Engineer: The target is a bacterial transcriptional regulator of the TetR family, and the site is a mostly helical surface with an adjoining loop.

Target: MTDDTAEIRRTSIGSQRNPASQEAILQAAEDILVEGGFGAFSIEAVARRAHAGKPTIYRWWPSRAALLLDVYQRQKYDASGTNTIAPDTGSIEGDVFTLLSGLFNYWYTGHAGDVFRSVIAEAQSDPTTRQALAAYMEDRYDQGGEMFRRAKVRGEVADWVEPKLAMEIVTSFAWQRLLTDRLDEDPGQLEEAVRLICMGFKTRR

Starting nanobody: QLQLVESGGGLVQAGGSMRLSCAASRNIDNLYMGWHRQAPGKQRELVAKIFMFWKEYADSVKGRFTISRDNTKNTVYLQMNSLKVEDTAVYYCAAFSFLEAEVYWGQGTQVTVSS

In silico complex, binder last:
């Protein structure tokens, strides 16, 4: 336990964390979620599994939700690669449909939906968690904005469209479905939602 | 292009079970996959479809038929239980891509349910 703290401080120059120790904690958290589901997850369980001190974990992740968000992000990108944040299908409708359908699949078919609901719920009463969630979403909006930047270059999306705001609108639909347990509703409604949302972004000719 | 090849059809007694398979010539991860059927003298009708985890069934087969997919084999299945004489039809595999807006069909497999 104390070795992790000393190792981190010695190898972390300029605020960077030791990737090997961070990886061990993230892997332990993933293993707990896979083996025992969301109910088996706790900082105590992660600390035991990773052979790390709880203070070391909290120094790197200031809240339970911050750790859960990093685990959530890892699993999303370790999937088949179909759950990318900025799909590139050649059209904005194709990109947004691919993003949303992949996100619904990621949330519905594993632990990720429960993890993300838990983080959102905690954020309602904990300012630290709210701050972590906001920072996470800003980063995702920035990365996903690439779909809209590409579509502007193609002349498909209007110049006035702000990519981050467009991402917020798109993901707001997804959050509503997640938080109201409606991910499994008719995918034809998802198709219609994508077309409706994208009509607002497209260049008027 | 996408090729779909059905298998598993044949003759079965009423009350029996049968599993149809549809092998696709390319990855199906982002495709709607489904089964349609056409009985003699009738129009082709949707039986079941699947997209990722979303599944839909015709009312006439709910509770008796199950659609599933194995993306590692690019294959979709239709498990048909408690078969009835009125289930007799040619069963067609279909695929649809939201992006391409095109529908692809297999050649069909005959299912005959005898009383």
């Amino acid at each position: 336990m104390t070795d992790d703290t000393a190792e981190i401080r010695r190898t972390s120059i300029g605020s960077q964390r030791n990737p090997a120790s961070q990886e061990a904690i993230l892997q332990a958290a993933e293993d707990i979620l896979v083996e025992g589901g969301f109910g088996a997850f706790s900082i105590e369980a992660v600390a035991r599994r990773a052979h790390a001190g709880k203070p070391t974990i909290y120094r790197w992740w200031p809240s339970r939700a911050a750790l859960l968000l990093d685990v959530y992000q890892r699993q999303k990108y370790d999937a088949s690669g179909t759950n990318t944040i900025a799909p590139d299908t050649g059209s904005i409708e194709g990109d947004v449909f691919t993003l949303l359908s992949g996100l619904f699949n990621y949330w519905y078919t594993g632990h990720a939906g429960d993890v993300f609901r838990s983080v959102i719920a905690e954020a309602q009463s904990d300012p630290t968690t709210r701050q972590a969630l906001a920072a996470y979403m800003e980063d995702r909006y920035d990365q996903g904005g690439e779909m809209f930047r590409r579509a502007k270059v193609r002349g498909e999306v209007a110049d006035w469209v702000e990519p981050k705001l467009a991402m917020e609108i798109v993901t707001s639909f997804a959050w509503q479905r997640l938080l109201t347990d409606r991910l499994d509703e008719d995918p034809g409604q998802l198709e219609e939602a994508v077309r409706l949302i994208c009509m607002g972004f497209k260049t008027r000719r | 292009q996408l090729q779909l090849v059905e298998s598993g059809g044949g003759l079965v007694q009423a009350g029996g079970s049968m599993r149809l398979s549809c092998a696709a010539s390319r990855n199906i991860d982002n495709l709607y996959m489904g089964w349609h059927r056409q009985a003699p003298g009738k129009q082709r009708e949707l039986v079941a479809k699947i997209f990722m985890f979303w599944k839909e069934y015709a009312d006439s087969v709910k509770g008796r038929f199950t659609i599933s997919r194995d993306n590692t084999k690019n294959t979709v299945y239709l498990q048909m239980n408690s078969l009835k004489v009125e289930d007799t039809a040619v069963y067609y595999c279909a695929a649809f891509s939201f992006l391409e807006a095109e529908v692809y069909w297999g050649q069909g497999t005959q299912v005959t349910v005898s009383s």

Analyst: All structures and outcomes here are computed predictions, with no binding measured. Numbering runs sequentially along each chain, without an antibody scheme. The binder starts with Y32 in CDR1, residues 51 to 54 in CDR2, and F98 and L99 in CDR3 against the target. Each mutant is built on the best design so far, the working design, and compared with it.

Engineer: Which direction does binding move with F51S+F98Y?

Analyst: Sharply downward, in the prediction. Both phenylalanines lie against target F97 beforehand, and the mutant has no reliable pose. Serine removes a ring and tyrosine adds a hydroxyl, so either could disturb this nonpolar contact.

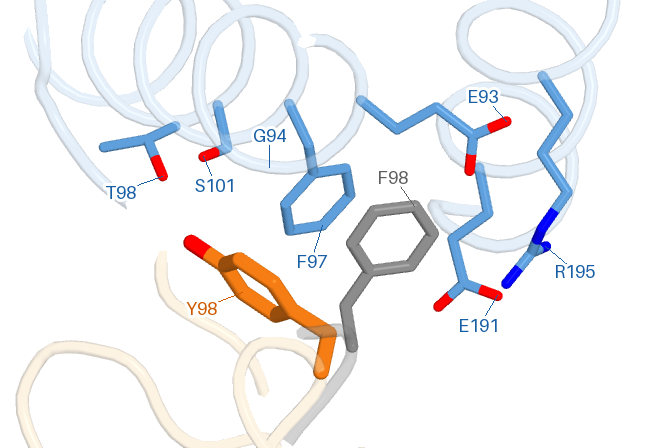
F98Y, overlaid on the earlier pose near target F97, E191 and R195, with the old side chain gray, the new one orange and target residues blue. Only one of the repeated predictions is pictured each time, with dashes for its possible hydrogen bonds; some don't hold up in repeat predictions, and the text doesn't count them.

Engineer: Does Y32H+E56Y give better affinity than the working design has?

Analyst: No, much poorer predicted affinity. Binder Y32 touches target F97 and P187 and hydrogen-bonds to E191, which a shorter histidine may not reach. E56Y removes a negative charge near target D186, but the mutant cannot be placed confidently, so any benefit is hidden.

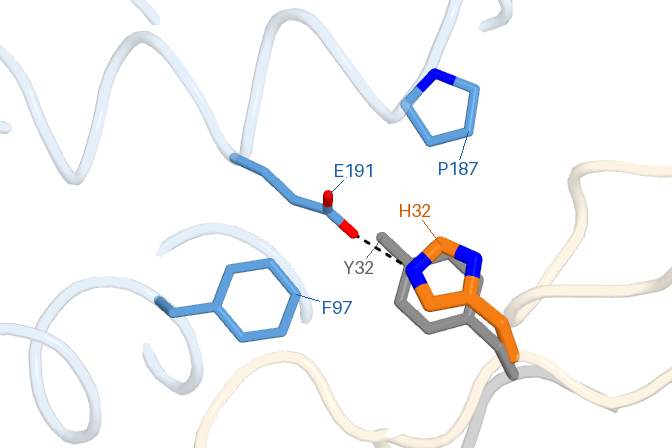
Y32H beside target F97, P187 and E191.

Engineer: Determine whether binding rises after F51M.

Analyst: No, it is predicted to fall. The ring rests on target F97 and S101, while methionine leaves the pose uncertain. Its flexible chain may fit that surface less well.

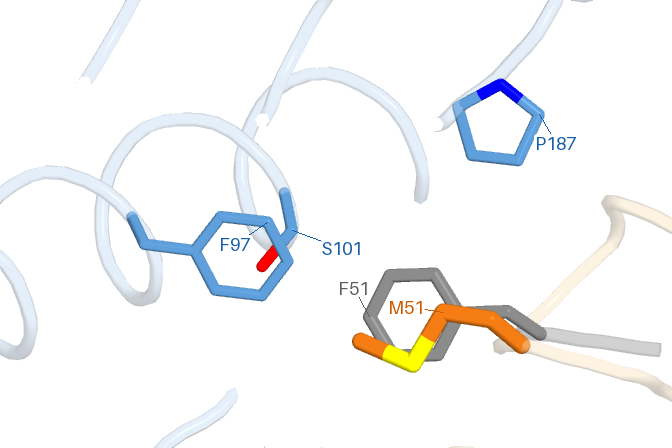
F51M beside target F97, S101 and P187.

Engineer: True or false: D29N+W54Y and the working design bind about equally?

Analyst: False; the mutant is predicted to bind far worse, with no dependable pose. Binder D29 only grazes target T82, whereas W54 meets target F104, D184 and P187 and hydrogen-bonds to the backbone of L183 and E185. Losing the indole is the likelier cause.

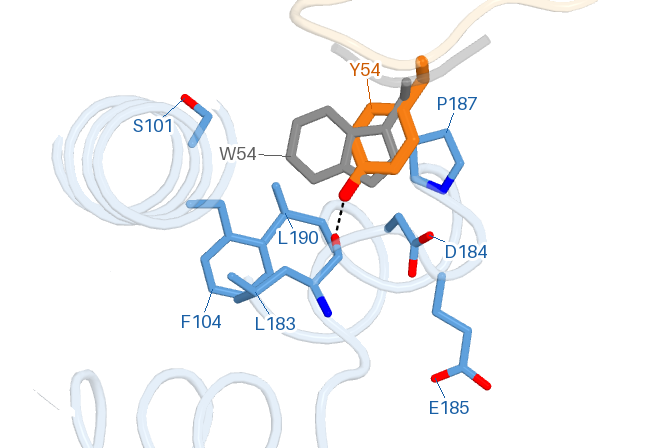
W54Y near target F104, L183, E185 and P187.

Engineer: Would F98P+L99F tighten or loosen the grip?

Analyst: Tighten it, by prediction, and this becomes the working design. Binder L99 reaches only target T89 and G94; in a shifted pose, F99 spans E93, G94, F97, E191, V194 and R195. Binder P98 keeps target F97 and E191 but gives up R195. The new ring plausibly fills space between two helices while proline stiffens CDR3, though the two effects are not separated here.

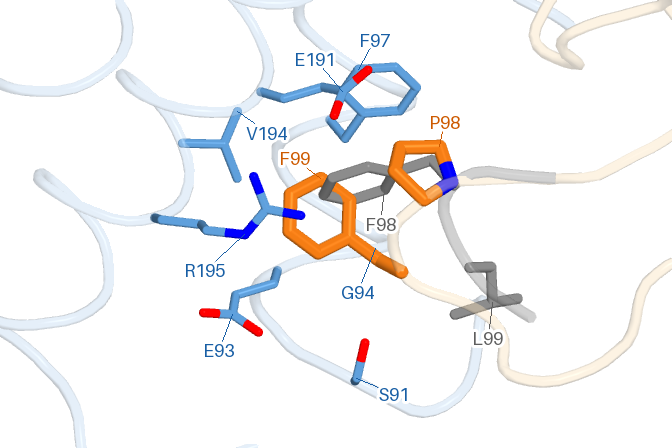
F98P+L99F among target G94, F97, E191, V194 and R195.

Engineer: Which way does binding move with F96E+F99I?

Analyst: Downward, as modelled. Binder position 96 has no lasting contact either way. I99 keeps only target G94, suggesting that isoleucine is too short to cover the ring's patch.

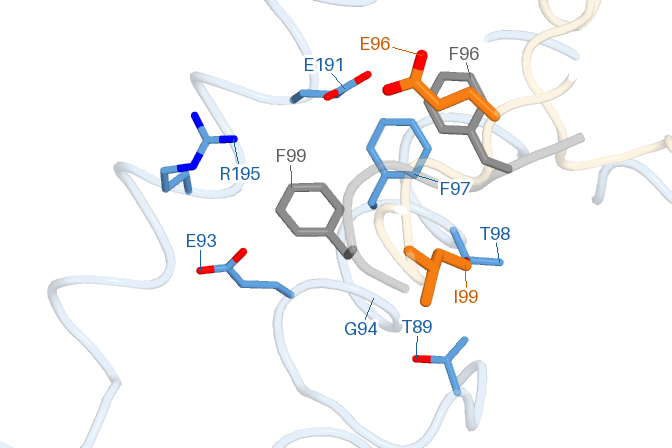
F96E+F99I with target G94, F97 and E191.

Engineer: Does Y32G+P98N improve affinity?

Analyst: No, predicted affinity is much poorer. Glycine loses target P187 and the hydrogen bond to E191, and binder N98 keeps target F97 but also loses E191. The pose shifts, perhaps because both loops become more flexible as they shed contacts.

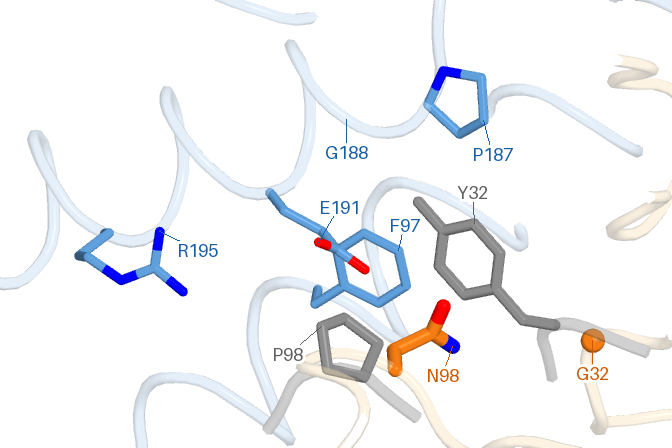
Y32G+P98N near target F97, P187 and E191.

Engineer: Determine whether binding rises after F99R.

Analyst: No, computed binding falls steeply, and no clear pose emerges. Although target E93 and E191 are acidic, the ring also lies on G94, F97 and V194, where burying a charge is probably costly.

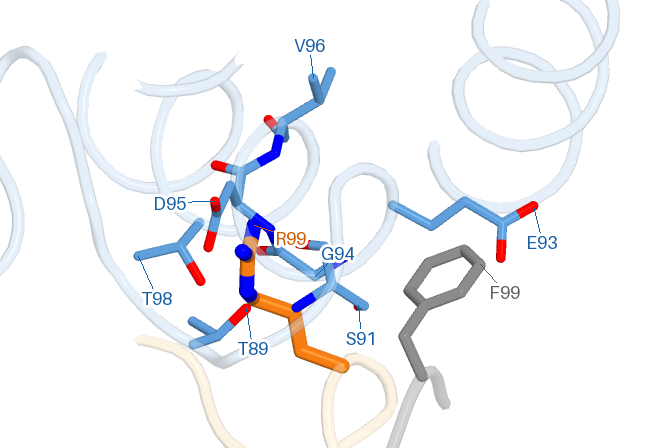
F99R, overlaid on the earlier pose near target E93, G94 and D95.

Engineer: True or false: N30D+F99L leaves binding about the same?

Analyst: False; predicted binding is worse. Binder position 30 loses target T82. Leucine gains a backbone hydrogen bond to target E191 but loses G94 and V194, so it seems to fill the space less completely than phenylalanine.

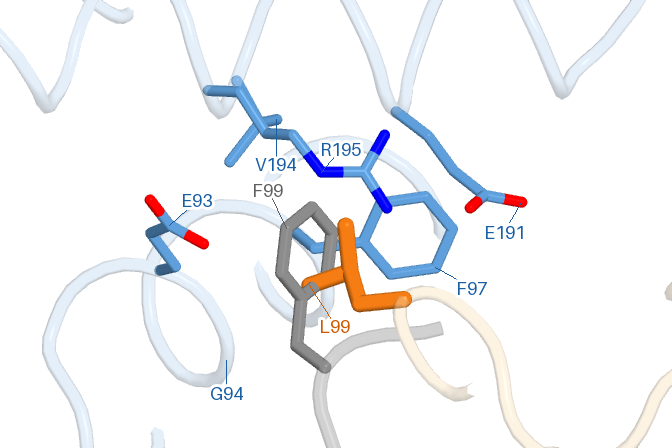
F99L among target G94, F97, E191 and V194.

Engineer: Would M52W tighten or loosen the grip?

Analyst: It is expected to tighten it, and W52 joins the working design. Methionine touches target S101 and F104; tryptophan covers S101, G102 and N105, while binder W54 picks up F104. Small serine and glycine residues probably leave room for a broad ring against the helix.

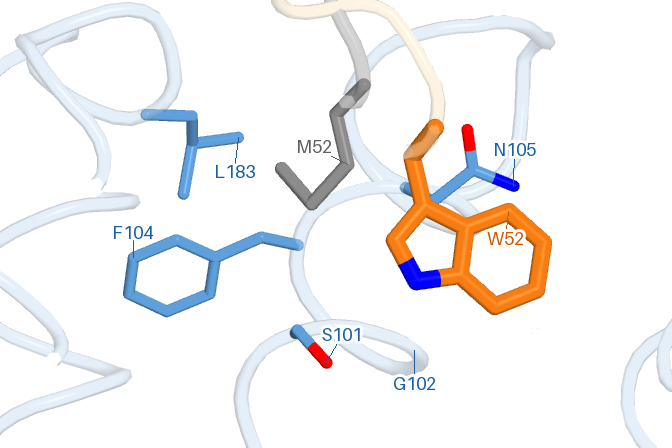
M52W beside target S101, G102 and N105.

Engineer: Where does binding go with F53L+F99Y?

Analyst: Far downward, in the prediction. Leucine keeps target Y108 and D184 but loses N105, T109 and L183. Tyrosine hydrogen-bonds to the backbone of target E191 but no longer packs against E191 or R195. The new bond apparently cannot offset the lost packing.

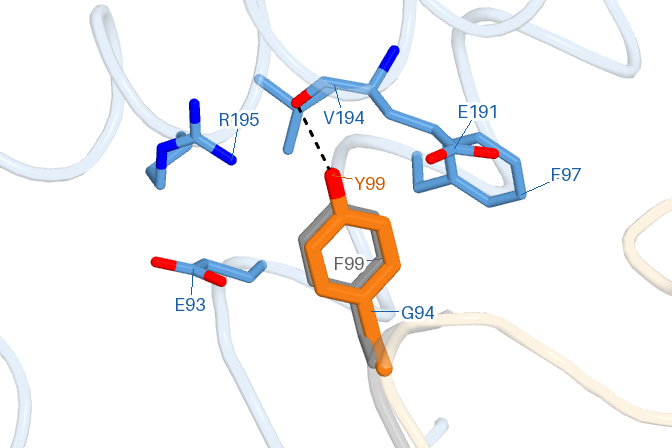
F99Y among target F97, E191, V194 and R195.

Engineer: Does F51L+K55T give better affinity?

Analyst: Yes, better predicted affinity, and both swaps carry forward. Leucine keeps target F97 and releases S101, while binder position 55 has no steady contact before or after. Binder N30 gains a hydrogen bond to target T98, which may help, but the contacts do not show which swap is responsible.

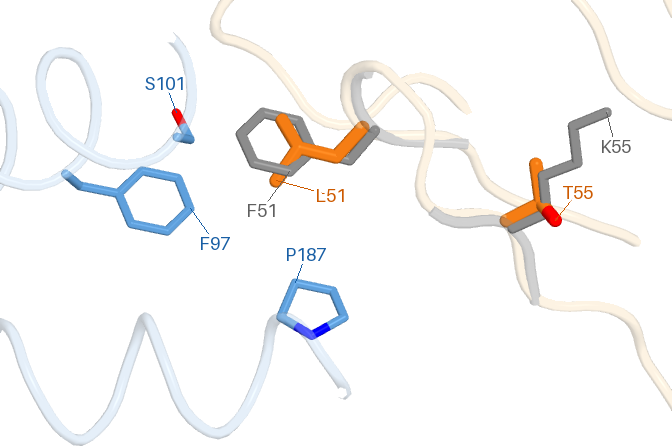
F51L+K55T with target F97, S101 and P187.

Engineer: Determine whether binding rises after W52N+F53L.

Analyst: No, modelled binding falls a long way. Asparagine touches target N105 and hydrogen-bonds to the S101 backbone, but lacks the indole's packing on S101 and G102. Leucine loses target N105 and T109, and binder N30's bond to T98 disappears. Two smaller side chains probably leave too much helix uncovered.

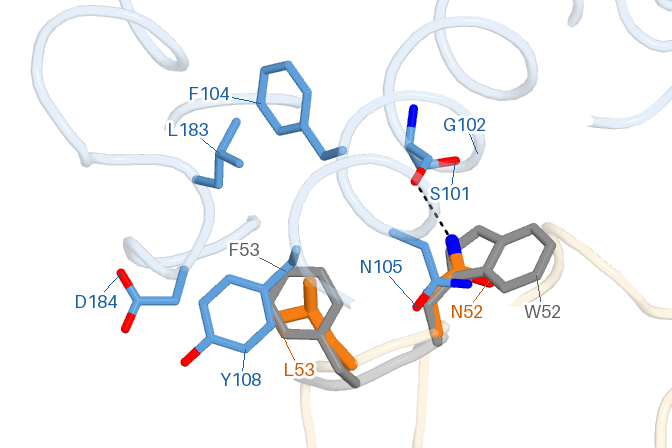
W52N+F53L near target S101, G102, N105 and Y108.

Engineer: True or false: L51I+F99Y binds about as well as the working design?

Analyst: False; it is predicted to bind worse. Isoleucine keeps target F97 and adds P187. Tyrosine again bonds to the backbone of target E191, while losing packing on G94 and E191. The hydroxyl may displace the ring, though isoleucine's different branching could also matter.

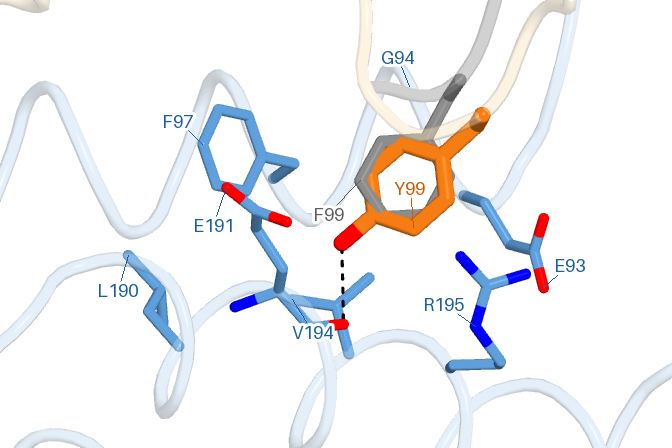
F99Y near target G94, F97, L190 and E191.

Engineer: Would F53I tighten or loosen the grip?

Analyst: Loosen it greatly, by prediction. Isoleucine holds target Y108 and D184 but loses N105 and T109. The pose shifts, and binder N30 and W52 lose their hydrogen bonds. This lone swap suggests that the ring's reach helps seat the wider interface.

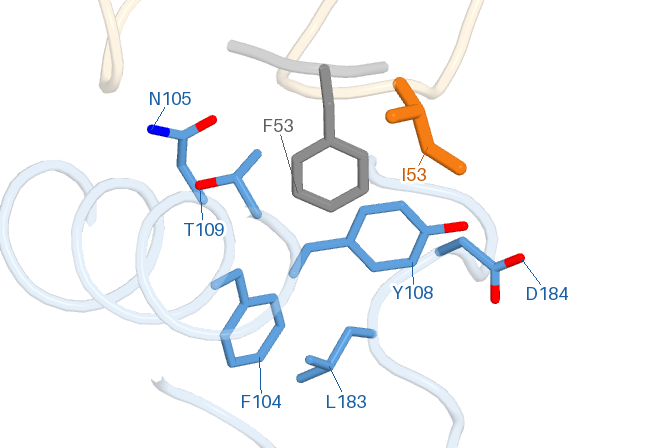
F53I among target N105, Y108, T109 and D184.

Engineer: Which direction does binding move with N30S+W54H?

Analyst: Steeply downward, as computed. Serine touches target T98 and S101 but loses the hydrogen bond to T98. Histidine retains only target P187, giving up S101, F104 and the bond to the E185 backbone, and the pose shifts. It is probably too small to bridge helix and loop.

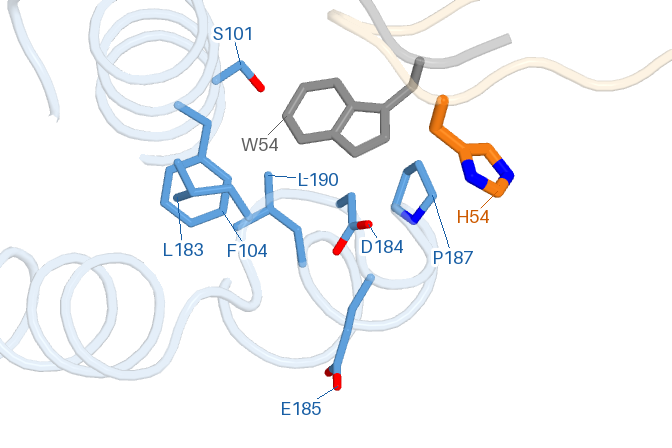
W54H near target S101, F104, E185 and P187.

Engineer: Does V103T improve affinity?

Analyst: No, predicted affinity is about equal, so the working design keeps valine. Neither side chain makes steady contact with the target, which may be why this similarly sized swap is tolerated.

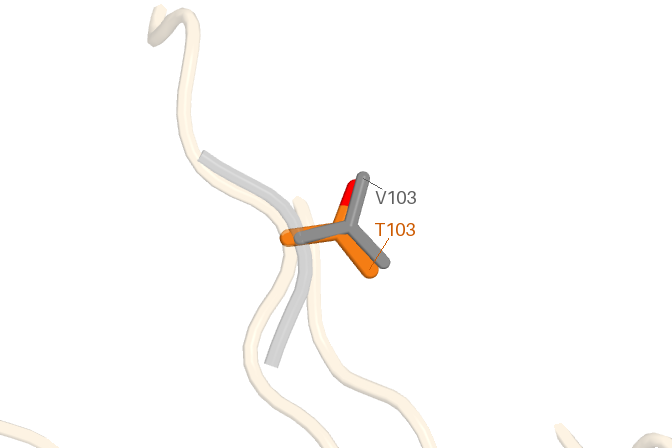
V103T, with no target residue close enough to draw.

Engineer: Determine whether binding rises after Y32L+F53P.

Analyst: No, it is predicted to fall sharply. Leucine loses all of the tyrosine's contacts, including the hydrogen bond to target E191. Proline loses target N105 and T109 and may distort CDR2, since binder W52 moves from S101 and G102 onto Y108 and T109.

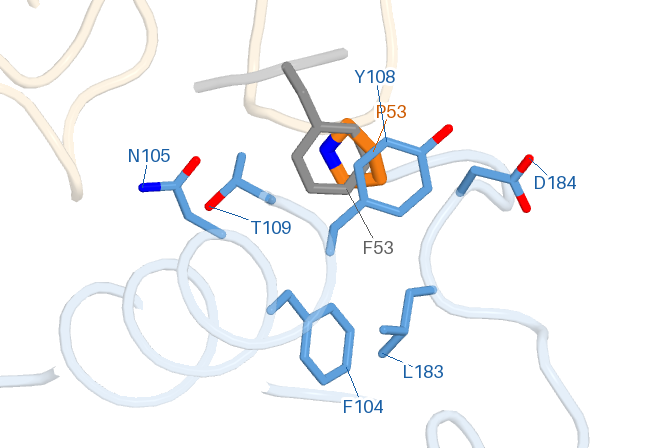
F53P beside target N105, Y108, T109 and D184.

Engineer: Which design is best overall?

Analyst: The one carrying F51L+M52W+K55T+F98P+L99F. It is predicted to bind far better than the start, with a confidently modelled interface.

Its sequence: QLQLVESGGGLVQAGGSMRLSCAASRNIDNLYMGWHRQAPGKQRELVAKILWFWTEYADSVKGRFTISRDNTKNTVYLQMNSLKVEDTAVYYCAAFSPFEAEVYWGQGTQVTVSS

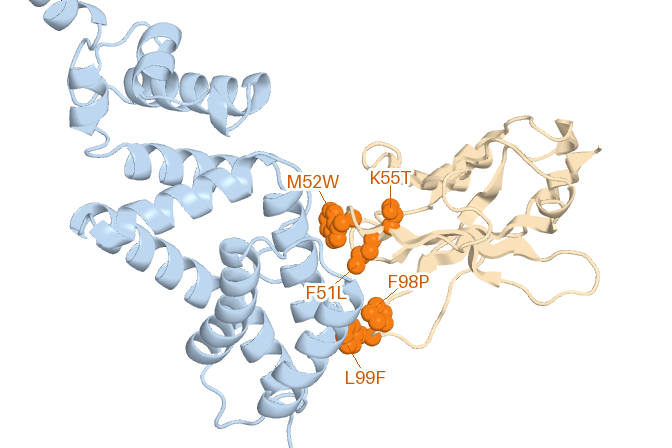
The final complex, with the target pale blue, the binder pale orange and side chains that differ from the start as orange spheres.

Engineer: What does this target want from a binder?

Analyst: The predictions favor aromatic rings, each matched to its own patch. In CDR3, F99 lies among target G94, F97 and V194, with P98 alongside. In CDR2, W52 covers target S101 and G102, F53 reaches N105, Y108 and T109, and W54 links F104 to the loop backbone at E185. Binder L51 supplies a compact nonpolar contact with target F97, while binder Y32 and N30 hydrogen-bond to target E191 and T98, respectively.

Single swaps argue against arginine at binder position 99, isoleucine at 53 and methionine at 51. Paired swaps also suggest avoiding smaller side chains at 32, 52 and 54, and aliphatic residues or tyrosine at 99.